A tryptophan in a loop, near a patch of hydrophobic helix residues, is the most distinctive feature of this site. The target is a bacterial heme-binding protein, and the binder is a nanobody. All structures and outcomes here are computational predictions, and none comes from an assay.

Target sequence: MKLCRYIDNLLFVLCLGAAQALHASDVVSSQNIGMELAQDIAYESVLACRKDGYSVSAVVVDRYGILRAALRDDLAARFTLEIAERKANMTVMSWSDSGEFRELRQDIRPELNHIDGLIVMVGGVKITSGGYNLGAVGVSGAPGGELDAACARQALENLSERIEFAIE

Starting nanobody: QWQLVESGGGLVQAGGSLRLSCTASGFTFEDFAMGWYRQTAGNEREWVALIFPLGFILYADSVKGRFTISRDNAKNTVYLQMNSLKPEDTAVYYCTAFGLTSSGKAIEYWGQGTPVTVSS

The predicted pose of the binder on its target:
Amino acid sequence: MKLCRYIDNLLFVLCLGAAQALHASDVVSSQNIGMELAQDIAYESVLACRKDGYSVSAVVVDRYGILRAALRDDLAARFTLEIAERKANMTVMSWSDSGEFRELRQDIRPELNHIDGLIVMVGGVKITSGGYNLGAVGVSGAPGGELDAACARQALENLSERIEFAIE
Amino acid sequence: QWQLVESGGGLVQAGGSLRLSCTASGFTFEDFAMGWYRQTAGNEREWVALIFPLGFILYADSVKGRFTISRDNAKNTVYLQMNSLKPEDTAVYYCTAFGLTSSGKAIEYWGQGTPVTVSS
Repeated sequence: MKLCRYIDNLLFVLCLGAAQALHASDVVSSQNIGMELAQDIAYESVLACRKDGYSVSAVVVDRYGILRAALRDDLAARFTLEIAERKANMTVMSWSDSGEFRELRQDIRPELNHIDGLIVMVGGVKITSGGYNLGAVGVSGAPGGELDAACARQALENLSERIEFAIE
Repeated sequence: QWQLVESGGGLVQAGGSLRLSCTASGFTFEDFAMGWYRQTAGNEREWVALIFPLGFILYADSVKGRFTISRDNAKNTVYLQMNSLKPEDTAVYYCTAFGLTSSGKAIEYWGQGTPVTVSS
């Protein structure tokens, strides 16, 4: 009786103590978009625009605004790749679709548009799953940023189950 | 649901300082851009300072060098340290938060405002 209680308590304490040896505050975990999902979002964005007859660039950046995937369709104009990336960067920096941000904050748009790597234009769309911000997709090359954004949203809808269950 | 509660406003002499605080609840604070706007009588609200989720900060030219915005994500609080105050800084100061809903729709939240009066 006493020995069994002692052993059970000691074993329980040792197991809990061993599991708690890590310094959680020294290590930060975050969720970020993987390369395969990013590539497929970029590709589906290009295909969505092709369906409407537009040649575009699509860029996916991760949650920190670092390039993960980039595609320029064969006839997409020379600078659409850079513009798509800048739209995605704006989206990640604000955690808002760049079109929604542009509409809400017209007053600071001139300041932001002078910053390298950003552009406050319609066509950037946030990628989220399970409450986590995974990154953003930017599209450029359709005859209006709303059409660019529609291509990105169609890609995210086409991949919605993969995105929703990416975090398990 | 969501709340933004401002504090720290009041009456101060020109050249003085005030610190505004805004405590948030009911949304994921660290995912929202936070900021301060101000409004004088008969005018529209104008932006003063903004701090974005990744730490990027923007100041209006009229306050640059005198005001400092900061955020404490652990306390769900954004601050505005206002130094070298001028009578022109007299306004109602509003805390704001903006971001996206889970459906991807743009949303903005506004506090009730805290009055700041700078006497000459």

Residues are numbered sequentially along each chain, with no antibody numbering scheme. Each round makes two swaps in the template, meaning the best design so far, and compares the variant with it. The starting nanobody is the first template, and it has no reliably predicted position on the target.

## Round 1: positions 58 and 98

With L58->V/F98->E, the modelled complex seems more loosely bound. The CDR2 swap shortens a hydrophobic side chain, and the CDR3 swap replaces an aromatic ring with a negative charge. Both remove nonpolar surface, but neither design docks reliably, so no particular contact can be blamed. The template stays as it is.

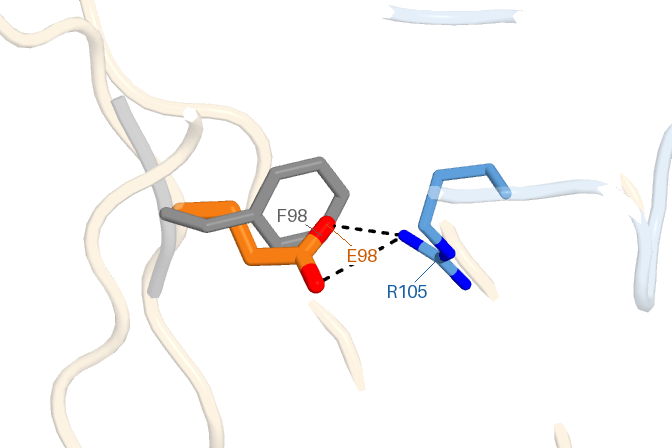
F98->E near target R105, with the old binder laid onto the new pose, the old side chain in gray, the new one in orange and the target in blue. These views use one predicted model apiece and draw its polar contacts as dashes; the discussion ignores those that don't recur across predictions.

## Round 2: positions 31 and 56

The binder is altered by D31->I/F56->M, and its predicted grip on the target loosens. CDR1 gives up an acid for a branched hydrophobe, while CDR2 trades a rigid ring for a flexible chain. The placement is uncertain before and after, and neither swap is kept.

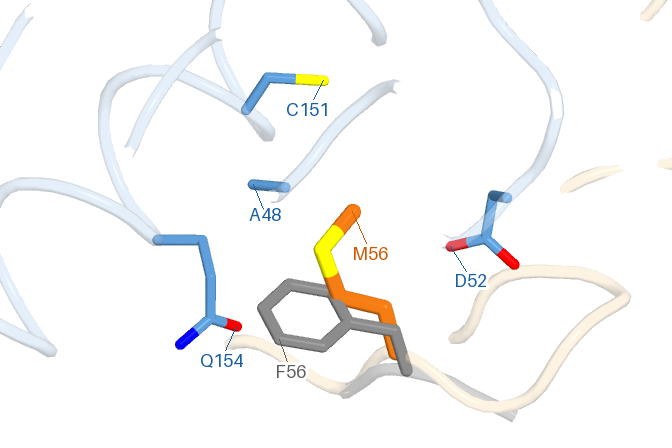
F56->M with target A48, D52, C151 and Q154, the old binder laid onto the new pose.

## Round 3: positions 50 and 53

For L50->F/P53->M, expected affinity is compromised. Both swaps add bulk to CDR2, and removing the proline also frees the backbone. There is no trustworthy interface to show whether either effect matters, and the variant is set aside.

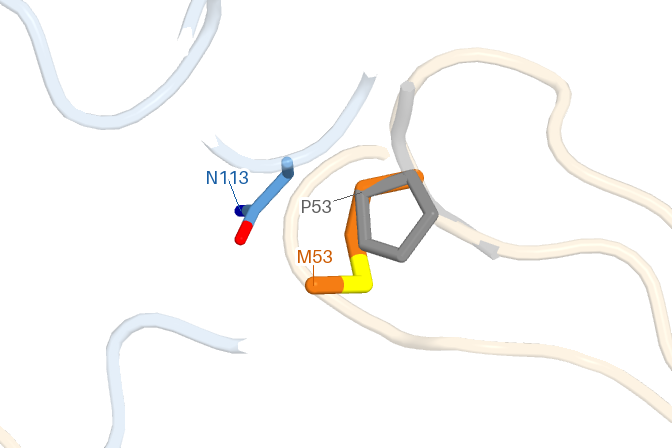
P53->M near target N113, with the old binder superposed on the new pose.

## Round 4: positions 98 and 100

With F98->R/L100->V, the complex is predicted to hold together less well. CDR3 gains a positive charge and loses hydrophobic bulk, again without a settled pose. Both charges have now lost at binder position 98, which may reflect a preference for the ring, although each came with a second swap. The template is unchanged.

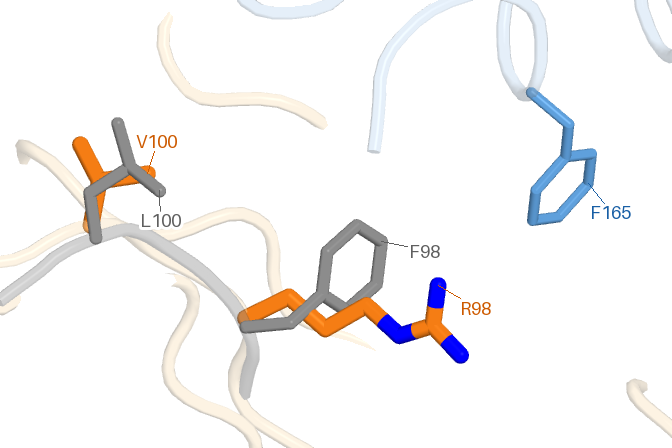
L100->V and F98->R with target F165, the old binder laid onto the new pose.

## Round 5: positions 31 and 106

Changing the binder by D31->I/A106->S weakens its modelled hold. The CDR1 isoleucine returns, this time alongside an added hydroxyl in CDR3. The docking is too uncertain to explain the loss, and both swaps are dropped.

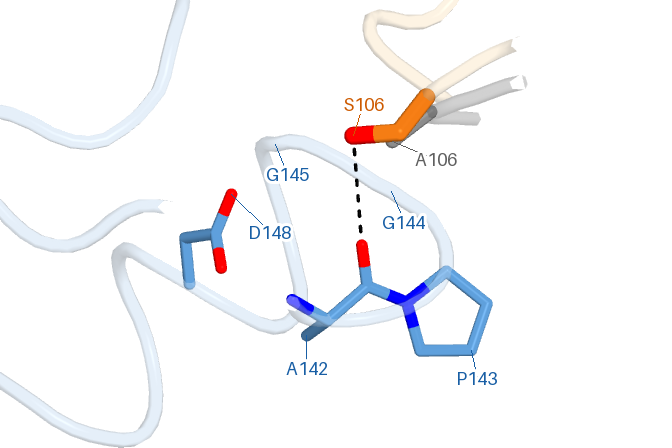
A106->S with target A142, P143, G144, G145 and D148, the old binder superposed on the new pose.

## Round 6: positions 31 and 96

Predicted affinity for D31->E/T96->S is lower than the template's. These are conservative swaps: the binder's acid grows by one methylene, and its threonine loses a methyl. Neither design offers dependable contacts to compare, and the starting nanobody remains the template.

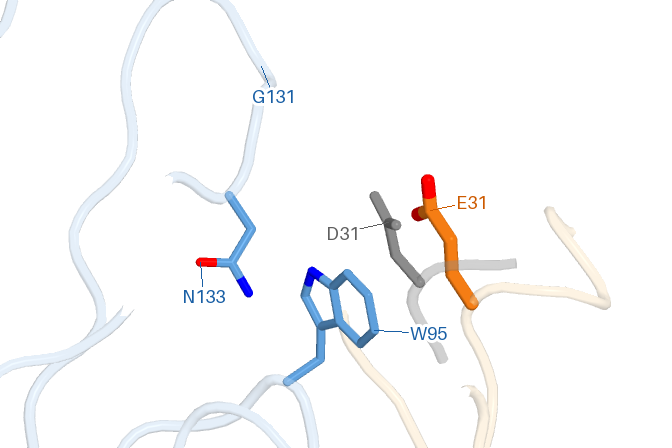
D31->E with target W95, G131 and N133.

## Round 7: positions 58 and 100

With L58->I/L100->S, the modelled complex seems far more tightly bound, and the nanobody now takes a well-defined pose. Binder I58 rests against target I108, E111 and L112, a helical surface whose aliphatic groups suit a branched hydrophobe. Binder S100 lies against target S96 and hydrogen bonds to target K126 and the backbone of target W95, the loop tryptophan.

A small residue at 100 plausibly lets CDR3 approach that loop more closely than leucine or valine can, while isoleucine may fit the helical surface better than leucine. The two contributions cannot be separated. Both swaps enter the template.

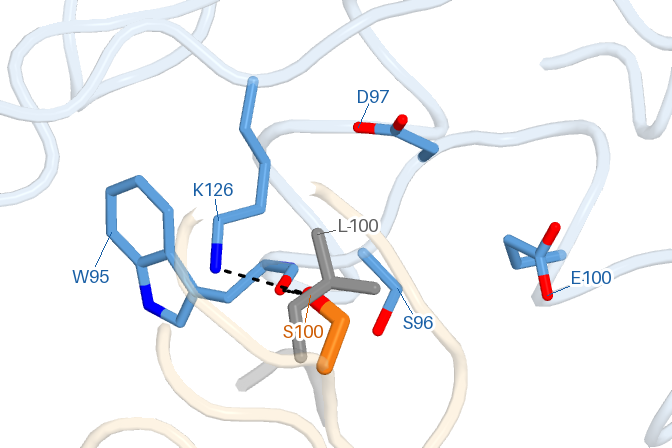
L100->S with target W95, S96, D97, E100 and K126.

## Round 8: positions 31 and 52

The binder is altered by D31->Q/F52->L, and its predicted grip loosens sharply. In the template, binder D31 only grazes target S94, W95 and N133, whereas binder F52 sits against target M93, S94, F101 and L112. The variant has no dependable pose. Leucine may be too small to cover this largely hydrophobic patch, though the lost acid could also matter. The template stays.

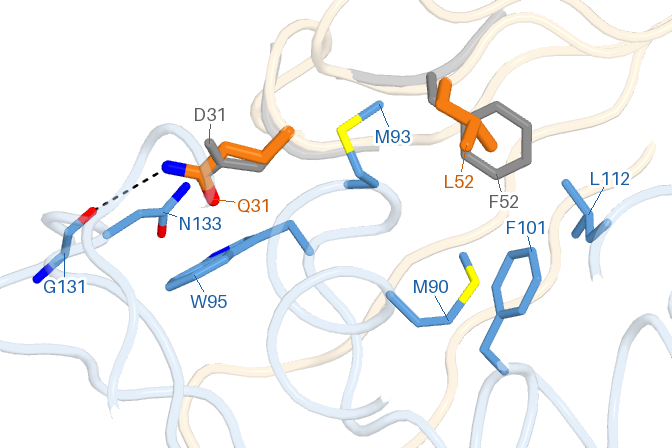
F52->L and D31->Q with target residues including M93, W95, F101, L112 and N133.

## Round 9: positions 54 and 106

For L54->G/A106->S, expected affinity is severely compromised. Before the swaps, binder L54 leans on target Y64, and binder A106 lies against target E100 and hydrogen bonds to it through its own backbone. Afterward, the nanobody cannot be placed with confidence. Glycine removes the side chain that meets the tyrosine, and serine adds polarity at a close contact, so either could be responsible. Neither is kept.

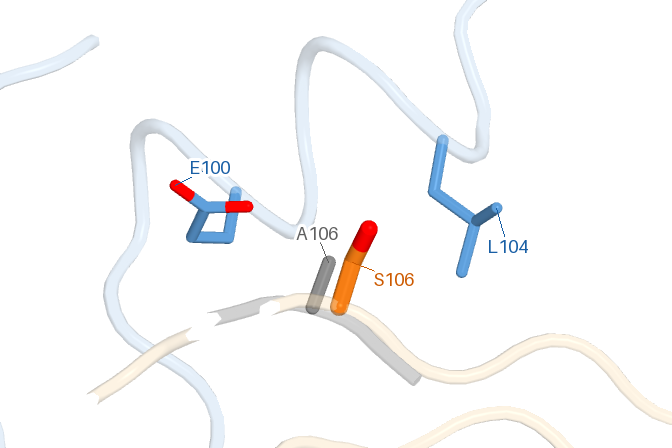
A106->S with target E100 and L104.

## Round 10: positions 31 and 54

With D31->I/L54->P, the computed complex seems much more loosely bound. Binder I31 rests on target W95, which the aspartate only brushes, while binder position 54 exchanges its contact with target Y64 for one with M93. The new nonpolar contacts apparently do not make up for what is lost, perhaps the tyrosine contact or the acid. A second consecutive proline may also strain CDR2. The template is retained.

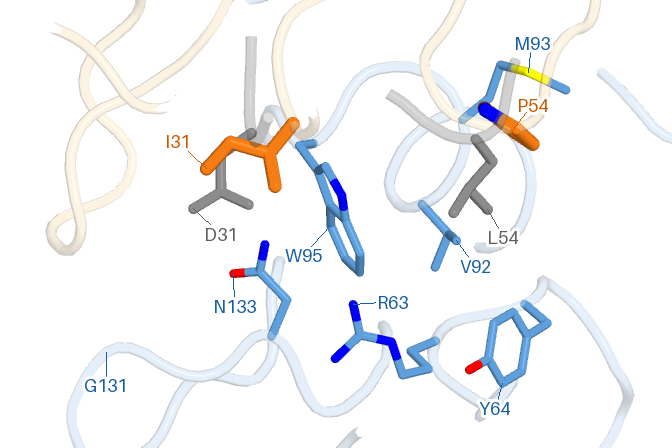
L54->P and D31->I with target residues including R63, Y64, M93 and W95.

## Round 11: positions 100 and 108

The swaps S100->R/E108->R greatly weaken the binder's predicted hold. In the template, binder S100 hydrogen bonds to target W95 and K126, and binder E108 lies against target L104 and forms a salt bridge with R105. The variant loses its defined pose. Each new arginine would face a positively charged target residue, so repulsion is a likely cause, with possible crowding at binder position 100. Both swaps are discarded.

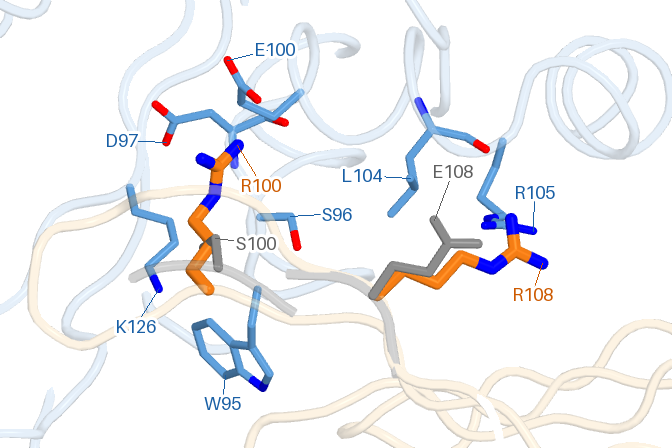
S100->R and E108->R with target residues including W95, L104, R105 and K126, the variant laid onto the earlier design's pose.

## Round 12: positions 53 and 103

Predicted affinity for P53->Y/S103->I falls steeply. Binder P53 sits against target S94 and W95. The tyrosine instead hydrogen bonds to target R63 and makes a backbone-to-backbone bond with target M93. In CDR3, the isoleucine loses the serine's faint contact with target D97. The new bonds may be worth less than proline's compact fit and rigidity, but the contacts alone do not settle this. The template stands.

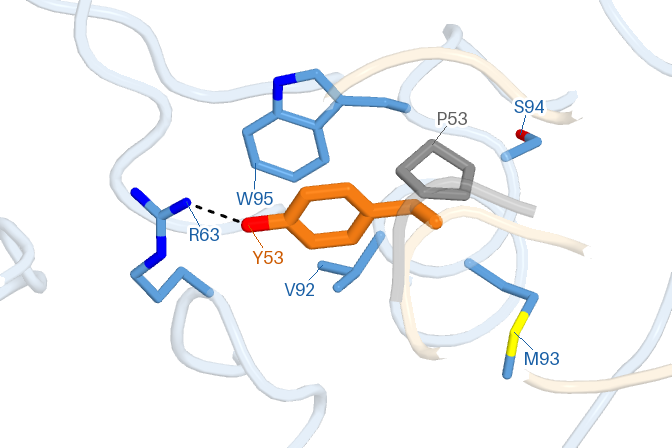
P53->Y with target R63, V92, M93, S94 and W95.

## Round 13: positions 58 and 104

With I58->R/G104->N, the modelled complex seems far less tightly bound. The template's I58 covers target I108, E111 and L112, and its G104 skims target D97 and E100. The variant has no reliable placement. Arginine could in principle pair with target E111, but it is probably a poor partner for the hydrophobes on either side. Replacing glycine may also restrict the CDR3 backbone. Neither swap carries forward.

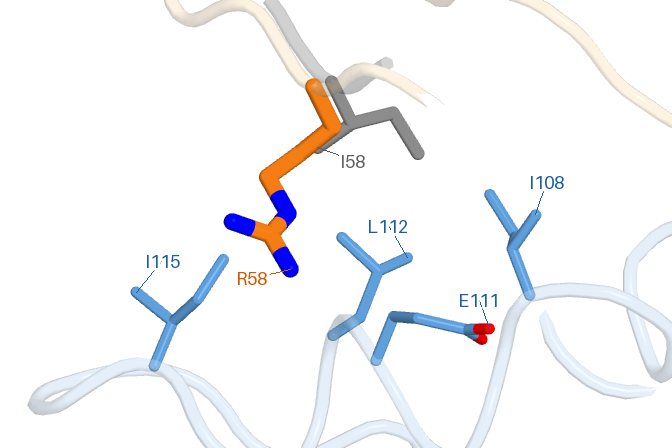
I58->R with target I108, E111, L112 and I115.

## Round 14: positions 30 and 58

The binder is altered by E30->M/I58->E, and its expected grip is much looser. Binder E30 has only a glancing contact with target W95 to lose. At 58, however, an acid would face the target's hydrophobic I108 and L112 and its like-charged E111. The pose again becomes uncertain. Taken with round 13, this suggests that the helical surface accepts neither charge there, and the template keeps I58 and E30.

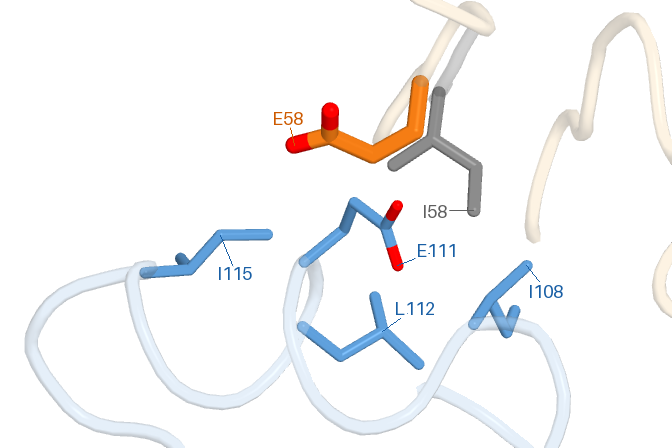
I58->E with target I108, E111, L112 and I115.

## Round 15: positions 31 and 101

For D31->T/T101->K, computed affinity is badly compromised. Binder T31 still brushes target S94 and W95 but no longer reaches N133. Binder K101 makes a backbone hydrogen bond to target K126, which the threonine only grazes. These small contact changes do not explain so large a loss. Charge may, since the binder loses an acid and puts a lysine near another lysine. The template is unchanged.

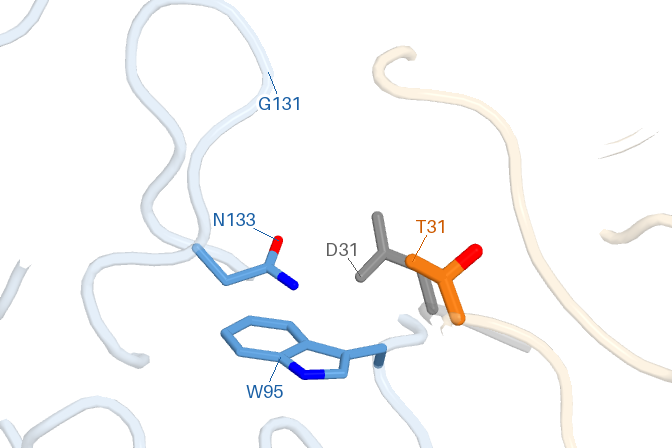
D31->T with target W95, G131 and N133.

## Round 16: positions 31 and 53

With D31->N/P53->W, the complex is predicted to be far more loosely bound. Where binder P53 meets target S94 and W95, the tryptophan spreads across target R63, Y64, V92, M93 and W95 and hydrogen bonds to the V92 backbone. Binder N31 keeps a light touch on target W95 and N133.

A broader footprint need not mean a better fit. The large ring may displace the rest of CDR2, consistent with the methionine and tyrosine variants also losing, but the missing acid could contribute too. The variant is set aside.

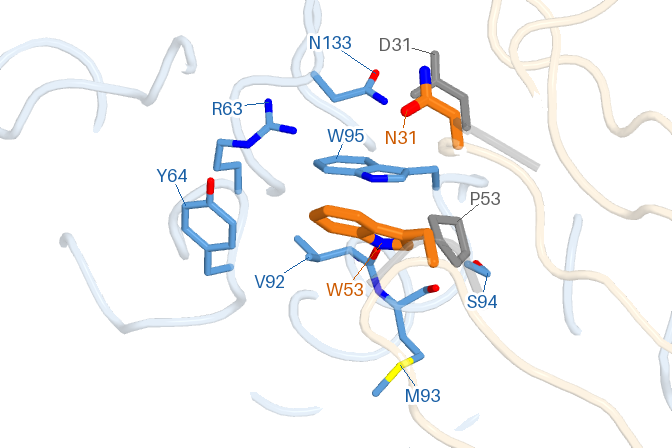
P53->W and D31->N with target residues including R63, Y64, V92, M93, W95 and N133.

## Round 17: positions 56 and 100

The binder is altered by F56->L/S100->G, and its predicted grip tightens greatly. Binder L56 meets the same target residues as the phenylalanine, M93 and I115. Binder G100 keeps the serine's hydrogen-bond partners, using its own backbone to reach target K126 and the backbone of target W95. Elsewhere, binder D31 gains a salt bridge with target R63, binder L54 reaches target M93, and binder T96 hydrogen bonds to target R105.

Gains in all three CDRs suggest that smaller side chains let the whole nanobody settle closer, though neither swap can take the credit alone. Both enter the template.

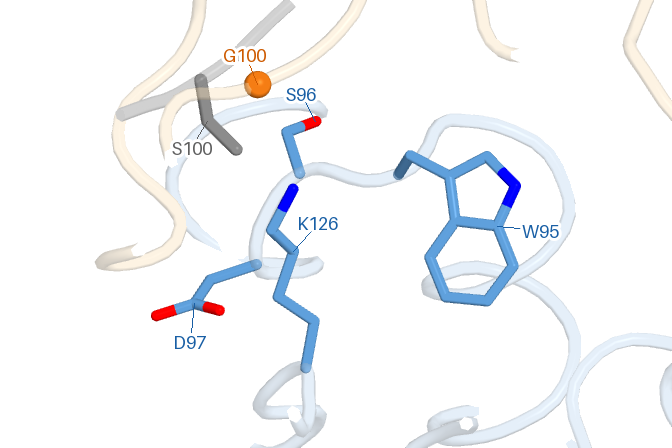
S100->G with target W95, S96, D97 and K126.

## Round 18: positions 54 and 103

Expected affinity for L54->G/S103->D is reduced. Binder L54 spans target Y64 and M93, whereas glycine makes no lasting contact, and neighboring binder P53 also loses its contact with target M93. Binder position 103 grazes target D97 either way. Lost CDR2 packing is the likelier cause, although bringing two aspartates together may add to it. The template stays.

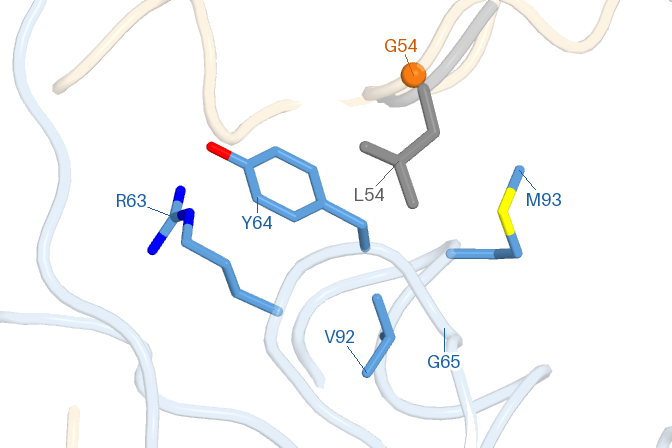
L54->G with target R63, Y64, G65, V92 and M93.

## The best design

The round 17 variant ranks highest. It differs from the start by F56->L/L58->I/L100->G, is predicted to bind far better, and has a confidently modelled interface.

Final nanobody: QWQLVESGGGLVQAGGSLRLSCTASGFTFEDFAMGWYRQTAGNEREWVALIFPLGLIIYADSVKGRFTISRDNAKNTVYLQMNSLKPEDTAVYYCTAFGGTSSGKAIEYWGQGTPVTVSS

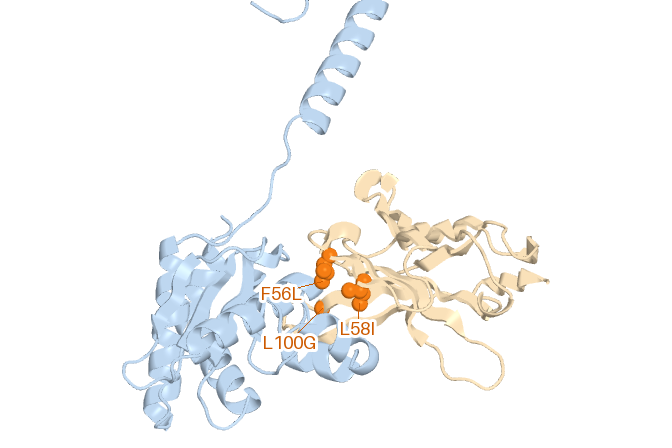
The whole final complex, with the target in pale blue, the binder in pale orange and the side chains that differ from the start as orange spheres.

## What this target wants

The predictions favor a hydrophobic CDR2 with carefully sized side chains. Binder F52 supplies a ring for target M93, F101 and L112. Around it, aliphatic residues fit: binder L54 on target Y64 and M93, L56 on target M93 and I115, and I58 on target I108, E111 and L112. A compact proline at binder 53 meets target M93 and W95.

In CDR3, they favor small residues that bring the backbone close. Glycine is found at binder 100 in the best design, bonding to target W95 and K126. The backbones of binder T101, S102, G104 and A106 bond to target K126, T128, D97 and E100 respectively, while binder F98 rests on target F101 and R105.

Complementary charges complete the modelled interface: binder D31 pairs with target R63, binder E108 with target R105, and framework K64 with target E111. Framework Y37 and W47 also meet target D107, though no round tests the framework.

Because swaps come in pairs, preferences at single positions remain inferences. With that limit, the predictions argue against charge at binder 58 or 98, bulk at 53 or 100, shrinking 52 or 54, replacing D31, and placing positive side chains opposite target R105 or K126.